# Side-chain swaps in a minibinder for an SMI1/KNR4 family protein

The target is a bacterial SMI1/KNR4 family protein.

Target sequence: MDILTRYLEAYESVIRGPVDAEVADAILTRHGVSNGSYRSWLLASGGGPIGPDWYDGVEELQQSQEKFKEEKWNVAGFVIGWDGAGNPIVLSNGGKILIEDHNFGGIHELAESFDELLAANIR

Starting minibinder: GELEEIIRRLNEVPERIREDYRRRRAEETGEDVSPIVFEPVIDPSAMDPAEALRLIARLQKAEPGSEEWKEAAKELAELGVFFKPDFPPSQ

Folding the sequences together gives this model.
């Protein structure tokens, strides 16, 4: 069974719901994002939780990039969400999902890919 | 009831996170930065109110971003309790 379908069934009650591909693609193209599995998730979910952390929908992505830039984080990539302590979660150019932890320092890998991020948080 | 108490206590969590966030970011950047604001979100489908209240108490006592904090946040997510970032308008 498709990982995205399993995620959508598990999180149905809390995600925002499908979004128009033109709206999502305008934002993703503006920021040079071409990750297919992330795009598919954004389109189908419209944003919401994956495990304990909240991931942006189209309404939040631009503001997250601006906030991320303003705050001068060391991690590089496209911000896709934030953990509950305010640490940015980033989609890297290589497809890994990273987080920068300002409490204990450093940049850490949450998942090797977006599909793995989904899979790890489906019960 | 218990749900009202959960909501009341959850609204206290974002303030503590905001205060910790501002302090830490100011220390690292040397600049005054706007804190991230969090809104609690509850999906009642898997809710266990007694367990949720216990976990919220653990979350409030833990250092934000610590292992104990992350563990409590993960368990709260399993009960349908989440913290959604909400950014103030940038003007």
């Amino acid at each position: 069974m498709d990982i995205l379908t399993r995620y959508l069934e598990a999180y149905e009650s809390v995600i925002r719901g499908p979004v128009d591909a033109e709206v999502a693609d305008a934002i993703l193209t503006r920021h040079g994002v071409s990750n297919g599995s992330y795009r598919s998730w954004l389109l189908a979910s419209g944003g919401g939780p994956i495990g304990p952390d909240w991931y942006d929908g189209v309404e939040e992505l631009q503001q997250s990039q601006e906030k991320f830039k303003e705050e001068k984080w060391n991690v590089a990539g496209f911000v896709i969400g934030w953990d509950g302590a305010g640490n940015p979660i980033v989609l890297s150019n290589g497809g890994k999902i990273l987080i920068e932890d300002h409490n204990f320092g450093g940049i850490h890998e949450l998942a090797e890919s977006f599909d793995e991020l989904l899979a790890a948080n489906i019960r | 009831g218990e749900l009202e108490e959960i909501i009341r206590r959850l609204n206290e969590v974002p303030e503590r996170i905001r205060e910790d966030y501002r302090r830490r970011r100011a220390e690292e950047t040397g600049e005054d930065v706007s804190p991230i604001v969090f809104e609690p979100v509850i999906d009642p489908s898997a809710m266990d109110p007694a367990e949720a209240l216990r976990l919220i108490a653990r979350l409030q006592k833990a250092e934000p971003g610590s292992e104990e904090w992350k563990e409590a946040a993960k368990e709260l997510a399993e009960l349908g309790v989440f913290f959604k970032p909400d950014f103030p308008p940038s003007q």

Every structure and effect reported here came from computer prediction, and none was measured.

## The binder's loops and strands

The first trial put lysine in place of the binder's Glu31 and was predicted to be harmless. This loop glutamate had formed a salt bridge with the target's Lys72, whereas lysine only brushed the target's Glu70. Since reversing the charge made little difference, the bridge probably contributed little. The starting design remained the running best.

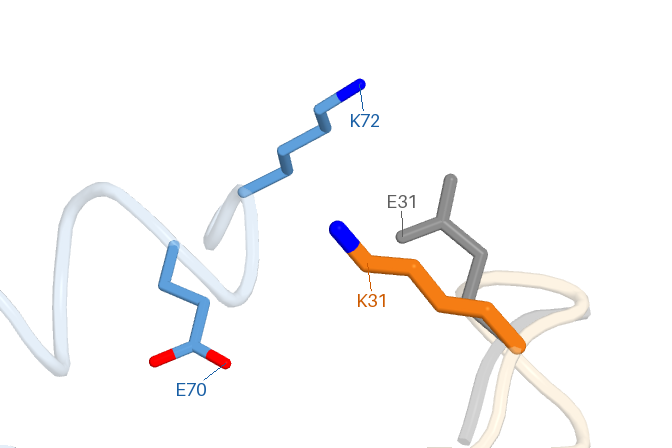
Lysine in place of Glu31 near the target's Glu70 and Lys72, with the old side chain gray, the new one orange and target residues blue. Each close-up shows one of several predicted models, with close polar atoms joined by dashes; the text counts only contacts that most of the models share.

Isoleucine in place of Phe82, together with leucine in place of Pro85, was predicted to be very harmful. Both sit on the binder's second strand, where Phe82 had rested on the target's Pro49 and Trp54, and Pro85 on its Trp54 and Trp82. The variant could not be placed reliably on the target. Proline's compact ring may suit those tryptophans better than leucine does, but neither swap could be blamed individually.

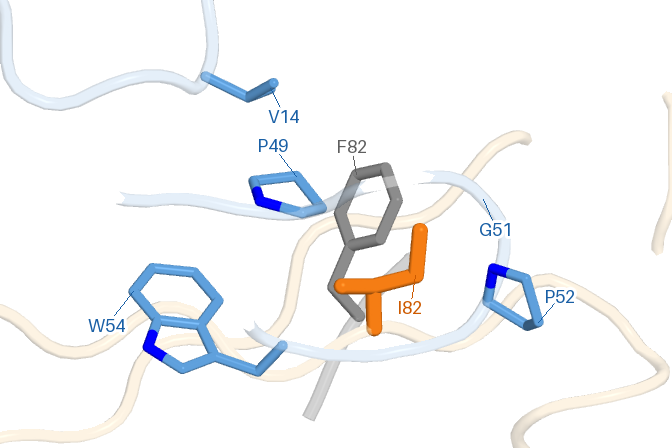
Isoleucine in place of Phe82, with the target's Pro49, Pro52 and Trp54.

The next trial combined tyrosine in place of Asp43, leucine in place of Ser66 and histidine in place of Lys70, and was predicted to be harmful. Tyrosine still touched the target's Ser13 and Val14 but lacked aspartate's hydrogen bond to Ser13. Leucine, like serine, lay against the target's Phe104. Histidine traded a salt bridge with the target's Asp101 for a hydrogen bond to its Asp83. The binder's Arg25 and Val41 also lost packing, so the cost may have had several sources.

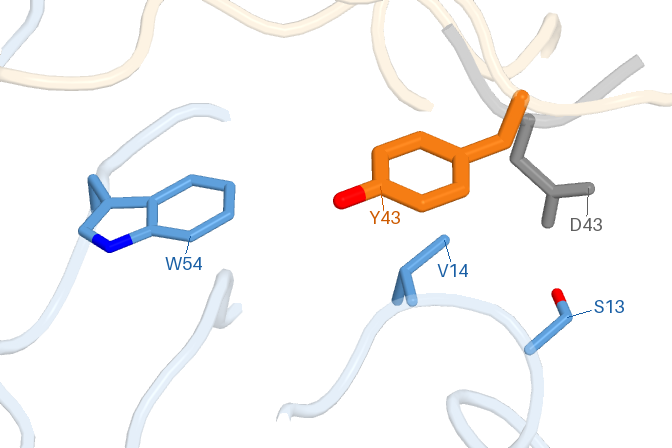
Tyrosine in place of Asp43, with the target's Ser13, Val14 and Trp54.

On its own, glutamate in place of Phe38 was predicted to be very harmful. From the binder's first strand, the ring had covered the target's Gly84 and Gly86, and without it no dependable binding arrangement emerged. Glycines leave the backbone exposed for a flat ring to lie on. Glutamate probably fitted that surface poorly while bringing a negative charge near the target's Asp83.

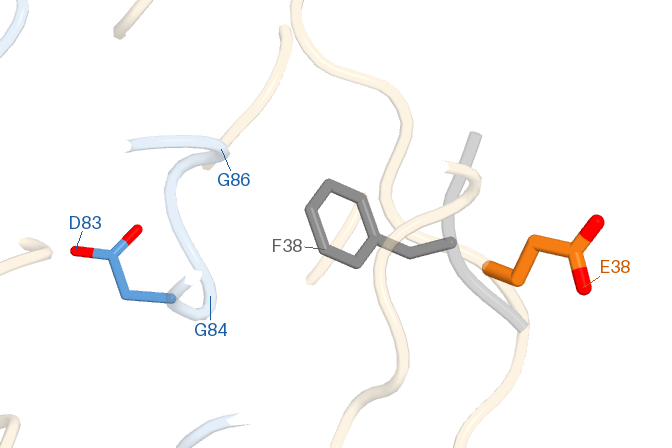
Glutamate in place of Phe38, with the target's Asp83, Gly84 and Gly86.

## The first helix, the tail and the strands

Arginine in place of Tyr21, tyrosine in place of Ile36 and threonine in place of Pro88 were jointly predicted to be harmful. On the first helix, arginine turned a hydrogen bond with the target's Glu71 into a salt bridge and bonded to the backbone of its Gly86. The new Tyr36 kept isoleucine's packing on the target's Trp82 and Gly86 and added a bond to its Asp83 backbone. Position 88 hardly engaged the target either way.

However, the binder's Ser34 lost its bond to the target's Lys67, and Phe38 slipped off the target's Gly84. The new polar contacts may have come at the expense of the neighbors' fit.

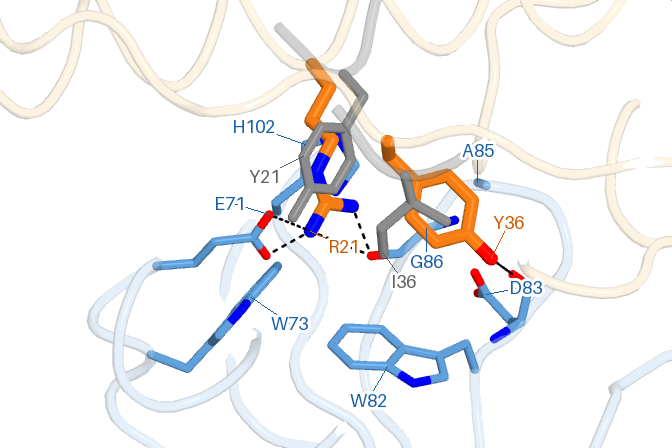
Arginine in place of Tyr21 and tyrosine in place of Ile36, with the target's Glu71, Trp82, Asp83 and Gly86.

Proline in place of Ser90 was predicted to be harmless. This serine in the binder's tail had only grazed the target's Glu66, and proline made no lasting contact, so there was apparently little to lose. The running best was unchanged.

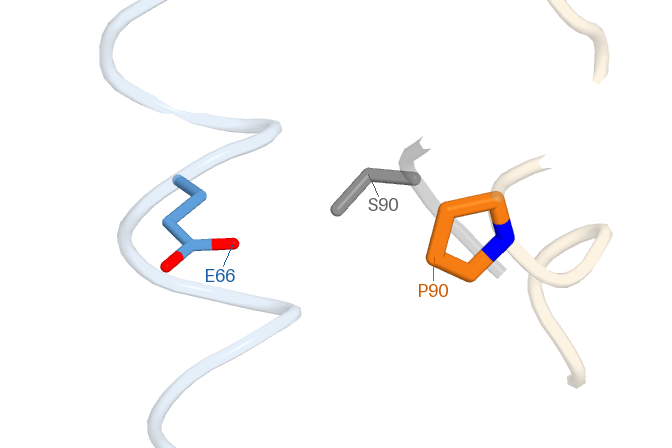
Proline in place of Ser90, with the target's Glu66.

Another trial brought together arginine in place of Tyr21, leucine in place of Phe38 and aspartate in place of Pro85. The prediction was very harmful, with no trustworthy model of the complex. The binder gave up both aromatic rings beside the target's Gly86 and put a charge where proline had met the target's Trp54 and Trp82. The arginine had been compatible with a defined complex earlier, which cast more suspicion on the other swaps.

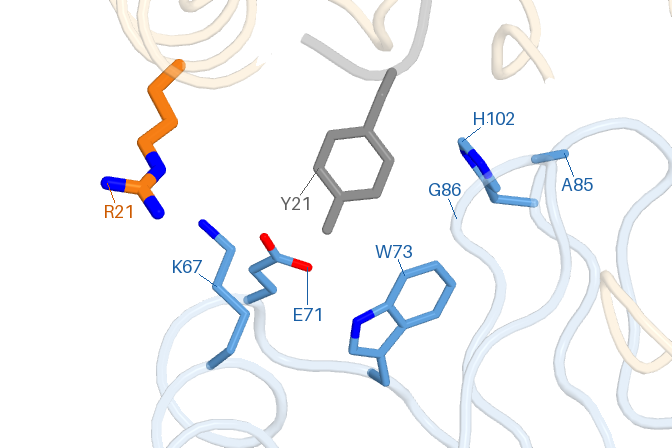
Arginine in place of Tyr21, laid onto the earlier design's pose, with the target's Glu71, Gly86 and His102.

Valine in place of Phe82 proved harmless in the prediction. It preserved packing on the target's Pro49 and Trp54 and also touched its Pro52 and Asp53. An aromatic ring thus seemed unnecessary here. Because valine resembles isoleucine, this hinted that leucine at 85 had been the greater problem in the earlier pair. The swap was not carried forward.

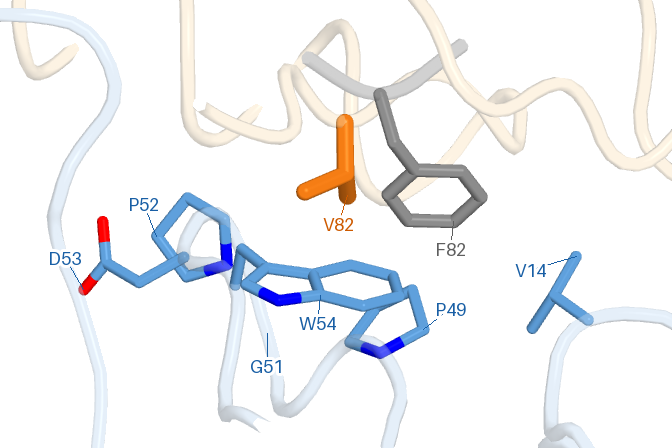
Valine in place of Phe82, with the target's Pro49, Pro52, Asp53 and Trp54.

## Around the target's Gly86 and Asn103

Asparagine in place of Asp20, valine in place of Pro64 and arginine in place of Lys74 were together predicted to be helpful. Asparagine, whose amide can donate hydrogen bonds, bonded to the target's Asn103, which aspartate had scarcely reached. Valine gave up a backbone bond to that same residue and packed on the target's Ala85. On the third helix, arginine settled against the target's Pro52, which lysine had only skimmed, and bonded to its Asn121. Any of these could have supplied the gain, and all were carried into the new running best.

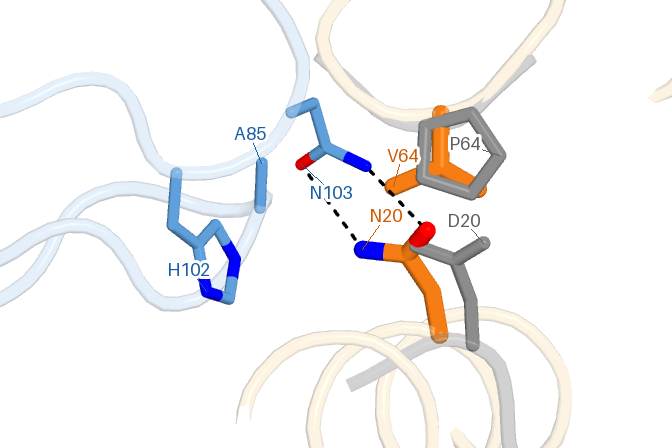
Valine in place of Pro64 and asparagine in place of Asp20, with the target's Ala85, His102 and Asn103.

Tyrosine in place of Phe38 was predicted to be helpful too. Phenylalanine had been lying on the target's Asp83, Gly84 and Gly86. Tyrosine stayed against Asp83 and Gly84 and added hydrogen bonds to the backbone of Asp83 and Gly86. This surface apparently suited a flat ring with a polar tip able to engage exposed peptide groups. The variant became the running best.

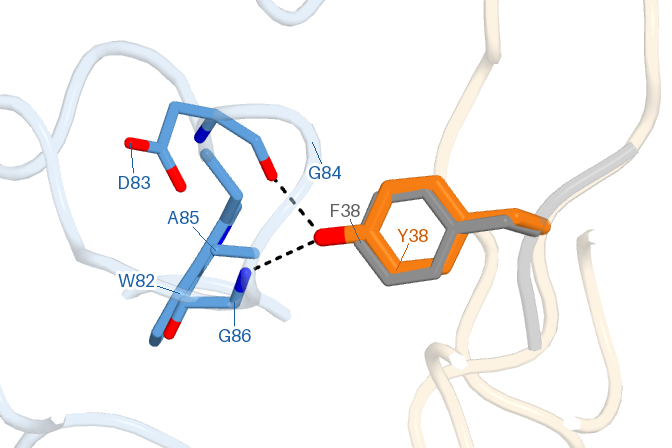
Tyrosine in place of Phe38, with the target's Asp83, Gly84 and Gly86.

## Around the target's Trp54 and Trp82

For tryptophan in place of Phe87, the predicted effect was harmful. Just past the binder's second strand, phenylalanine had nestled among the target's Gln63, Ser64, Lys67 and Trp82, with its backbone bonded to Gln63. Tryptophan lost that bond and the contact with Ser64, suggesting that the larger ring could not sit as snugly.

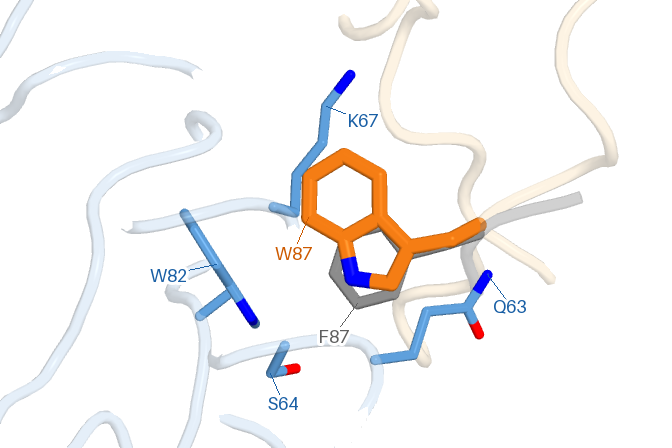
Tryptophan in place of Phe87, with the target's Gln63, Ser64, Lys67 and Trp82.

Glycine in place of Glu78, paired with alanine in place of Phe82, was predicted to be harmless. Glycine removed a salt bridge from the third helix to the target's Arg123, and alanine touched the target's Pro49 but no longer its Trp54. Neither lost contact seemed essential, although new packing by the binder's Val41 and Ala77 may have compensated. The running best stood.

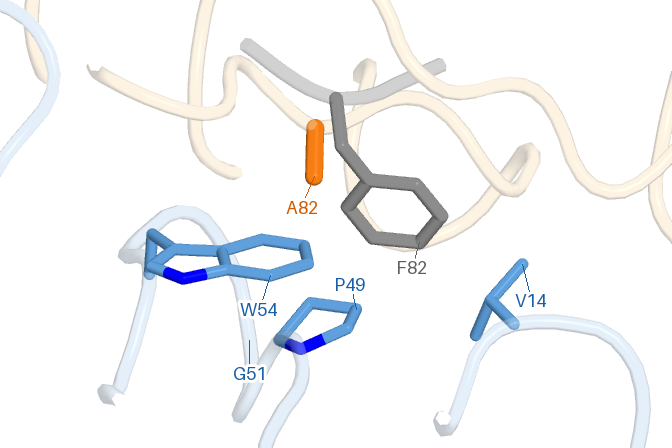
Alanine in place of Phe82, with the target's Val14, Pro49 and Trp54.

The combination of serine in place of Asn20, leucine in place of Val41 and serine in place of Phe82 was predicted to be very harmful. Ser20 lost the hydrogen bond to the target's Asn103, Leu41 packed on the target's Trp54 as valine had, and Ser82 hardly reached the target's Pro49. Since alanine had been tolerated at 82, small size alone was an unlikely cause. Serine's polarity or the lost bond may have mattered, but the contacts did not fully explain so large a drop.

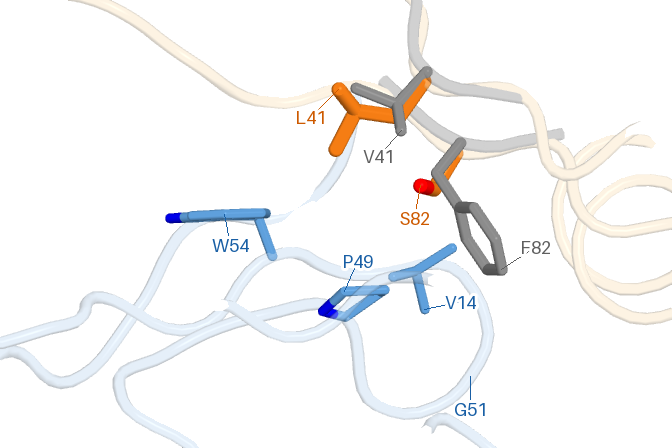
Serine in place of Phe82 and leucine in place of Val41, with the target's Val14, Pro49 and Trp54.

Glutamine in place of Glu78, tryptophan in place of Phe82 and tyrosine in place of Phe87 came out as harmful in the prediction. Glutamine lost the bridge to the target's Arg123, as glycine had. Tryptophan spread onto the target's Val14 and Pro52 and bonded to its Gly51 backbone. Tyrosine gained hydrogen bonds to the target's Ser64 and Trp82 but lost the backbone bond to Gln63. That loss echoed tryptophan at 87, though the swaps were not separated.

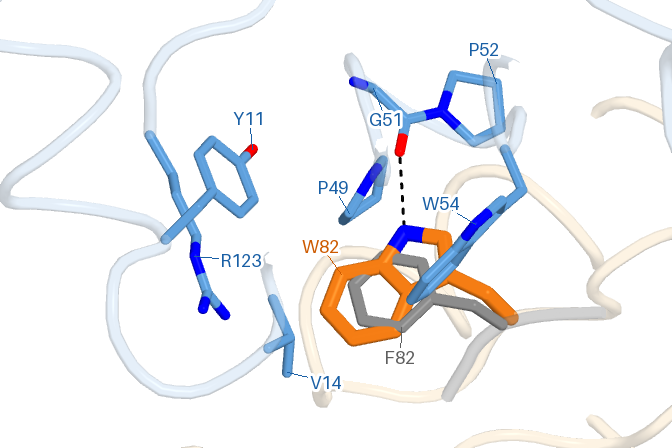
Tryptophan in place of Phe82, with the target's Val14, Pro49, Gly51, Pro52 and Trp54.

## Along the binder's helices and second strand

A trial with alanine in place of Pro14 and asparagine in place of Glu28 was predicted to be helpful. Neither original residue, both on the first helix, had held a contact with the target. Asparagine now bonded to the backbone of the target's His102, and the binder's Arg25 gained a bond to that histidine, while its Lys70 lost the bridge to the target's Asp101. Alanine made no contact but may have steadied the helix, which proline tends to disrupt. Both swaps entered the running best.

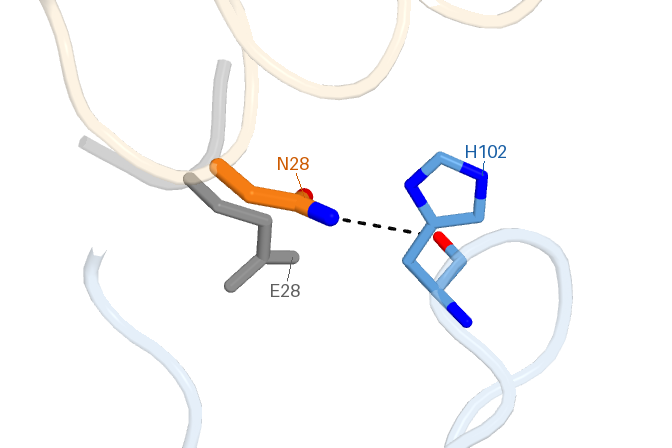
Asparagine in place of Glu28, with the target's His102.

Proline in place of Ala77, valine in place of Phe83 and serine in place of Phe87 were predicted to be very harmful as a set, leaving the binder's position on the target uncertain. Ala77 had packed on the target's Pro52, and proline could have distorted the third helix. Phe83 had scarcely touched the target's Trp54 but may have supported the binder's fold. Serine removed the ring beside the target's Lys67 and Trp82. Each was a plausible cause.

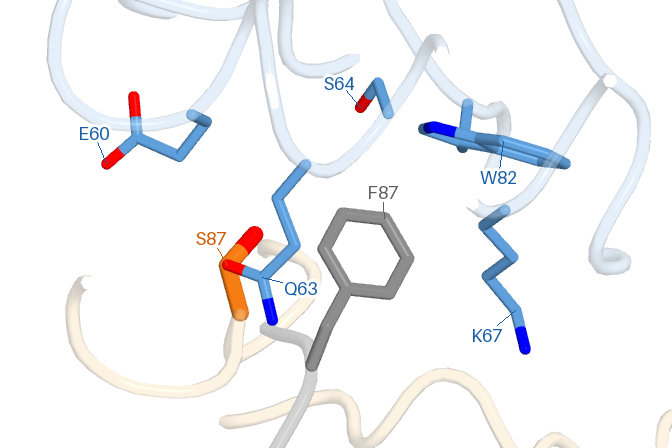
Serine in place of Phe87, laid onto the earlier design's pose, with the target's Gln63, Ser64, Lys67 and Trp82.

Lysine in place of Arg16 and lysine in place of Arg24 were predicted to be harmless together. Position 16 stayed clear of the target, while Lys24 packed on the target's His102 and Asn103 as arginine had, so either long, positive side chain seemed to serve. The swaps were not kept.

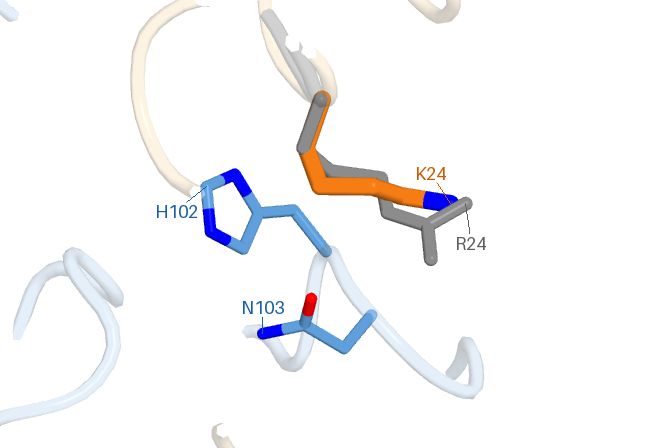
Lysine in place of Arg24, with the target's His102 and Asn103.

## What this target wants from a binder

The best design overall carried Ala14, Asn20, Asn28, Tyr38, Val64 and Arg74. It was predicted to be far better than the start, with a confidently modelled interface.

Final sequence: GELEEIIRRLNEVAERIRENYRRRRAENTGEDVSPIVYEPVIDPSAMDPAEALRLIARLQKAEVGSEEWKEAARELAELGVFFKPDFPPSQ

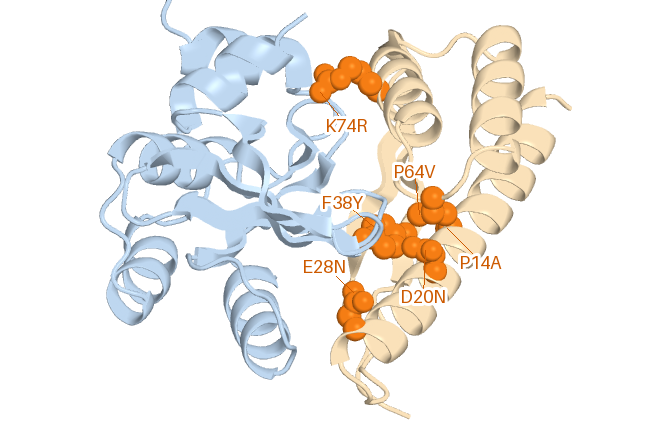
The final complex, with the target pale blue, the binder pale orange and side chains that differ from the start as orange spheres.

The predictions favored an aromatic ring at binder position 38, preferably tyrosine, to cover and hydrogen-bond the target's backbone from Asp83 to Gly86. They favored phenylalanine at 87, beside the target's Gln63, Lys67 and Trp82. Less directly, they supported keeping Pro85 against the target's tryptophans and Tyr21 by its Glu71. Binder position 82 accepted phenylalanine, valine or alanine, suggesting that nonpolar character mattered more than bulk.

Near the target's His102 and Asn103, the predictions favored asparagines at binder positions 20 and 28, with arginine or lysine at 24. These asparagines, like Ala14, Val64 and Arg74, earned their support only in combinations.

The clearest things to avoid were glutamate at 38 and tryptophan at 87, and replacing Pro85 also looked risky. The salt bridges from the binder's Glu31 and Glu78 appeared dispensable, and added contacts did not guarantee a better prediction when existing ones were lost along the way.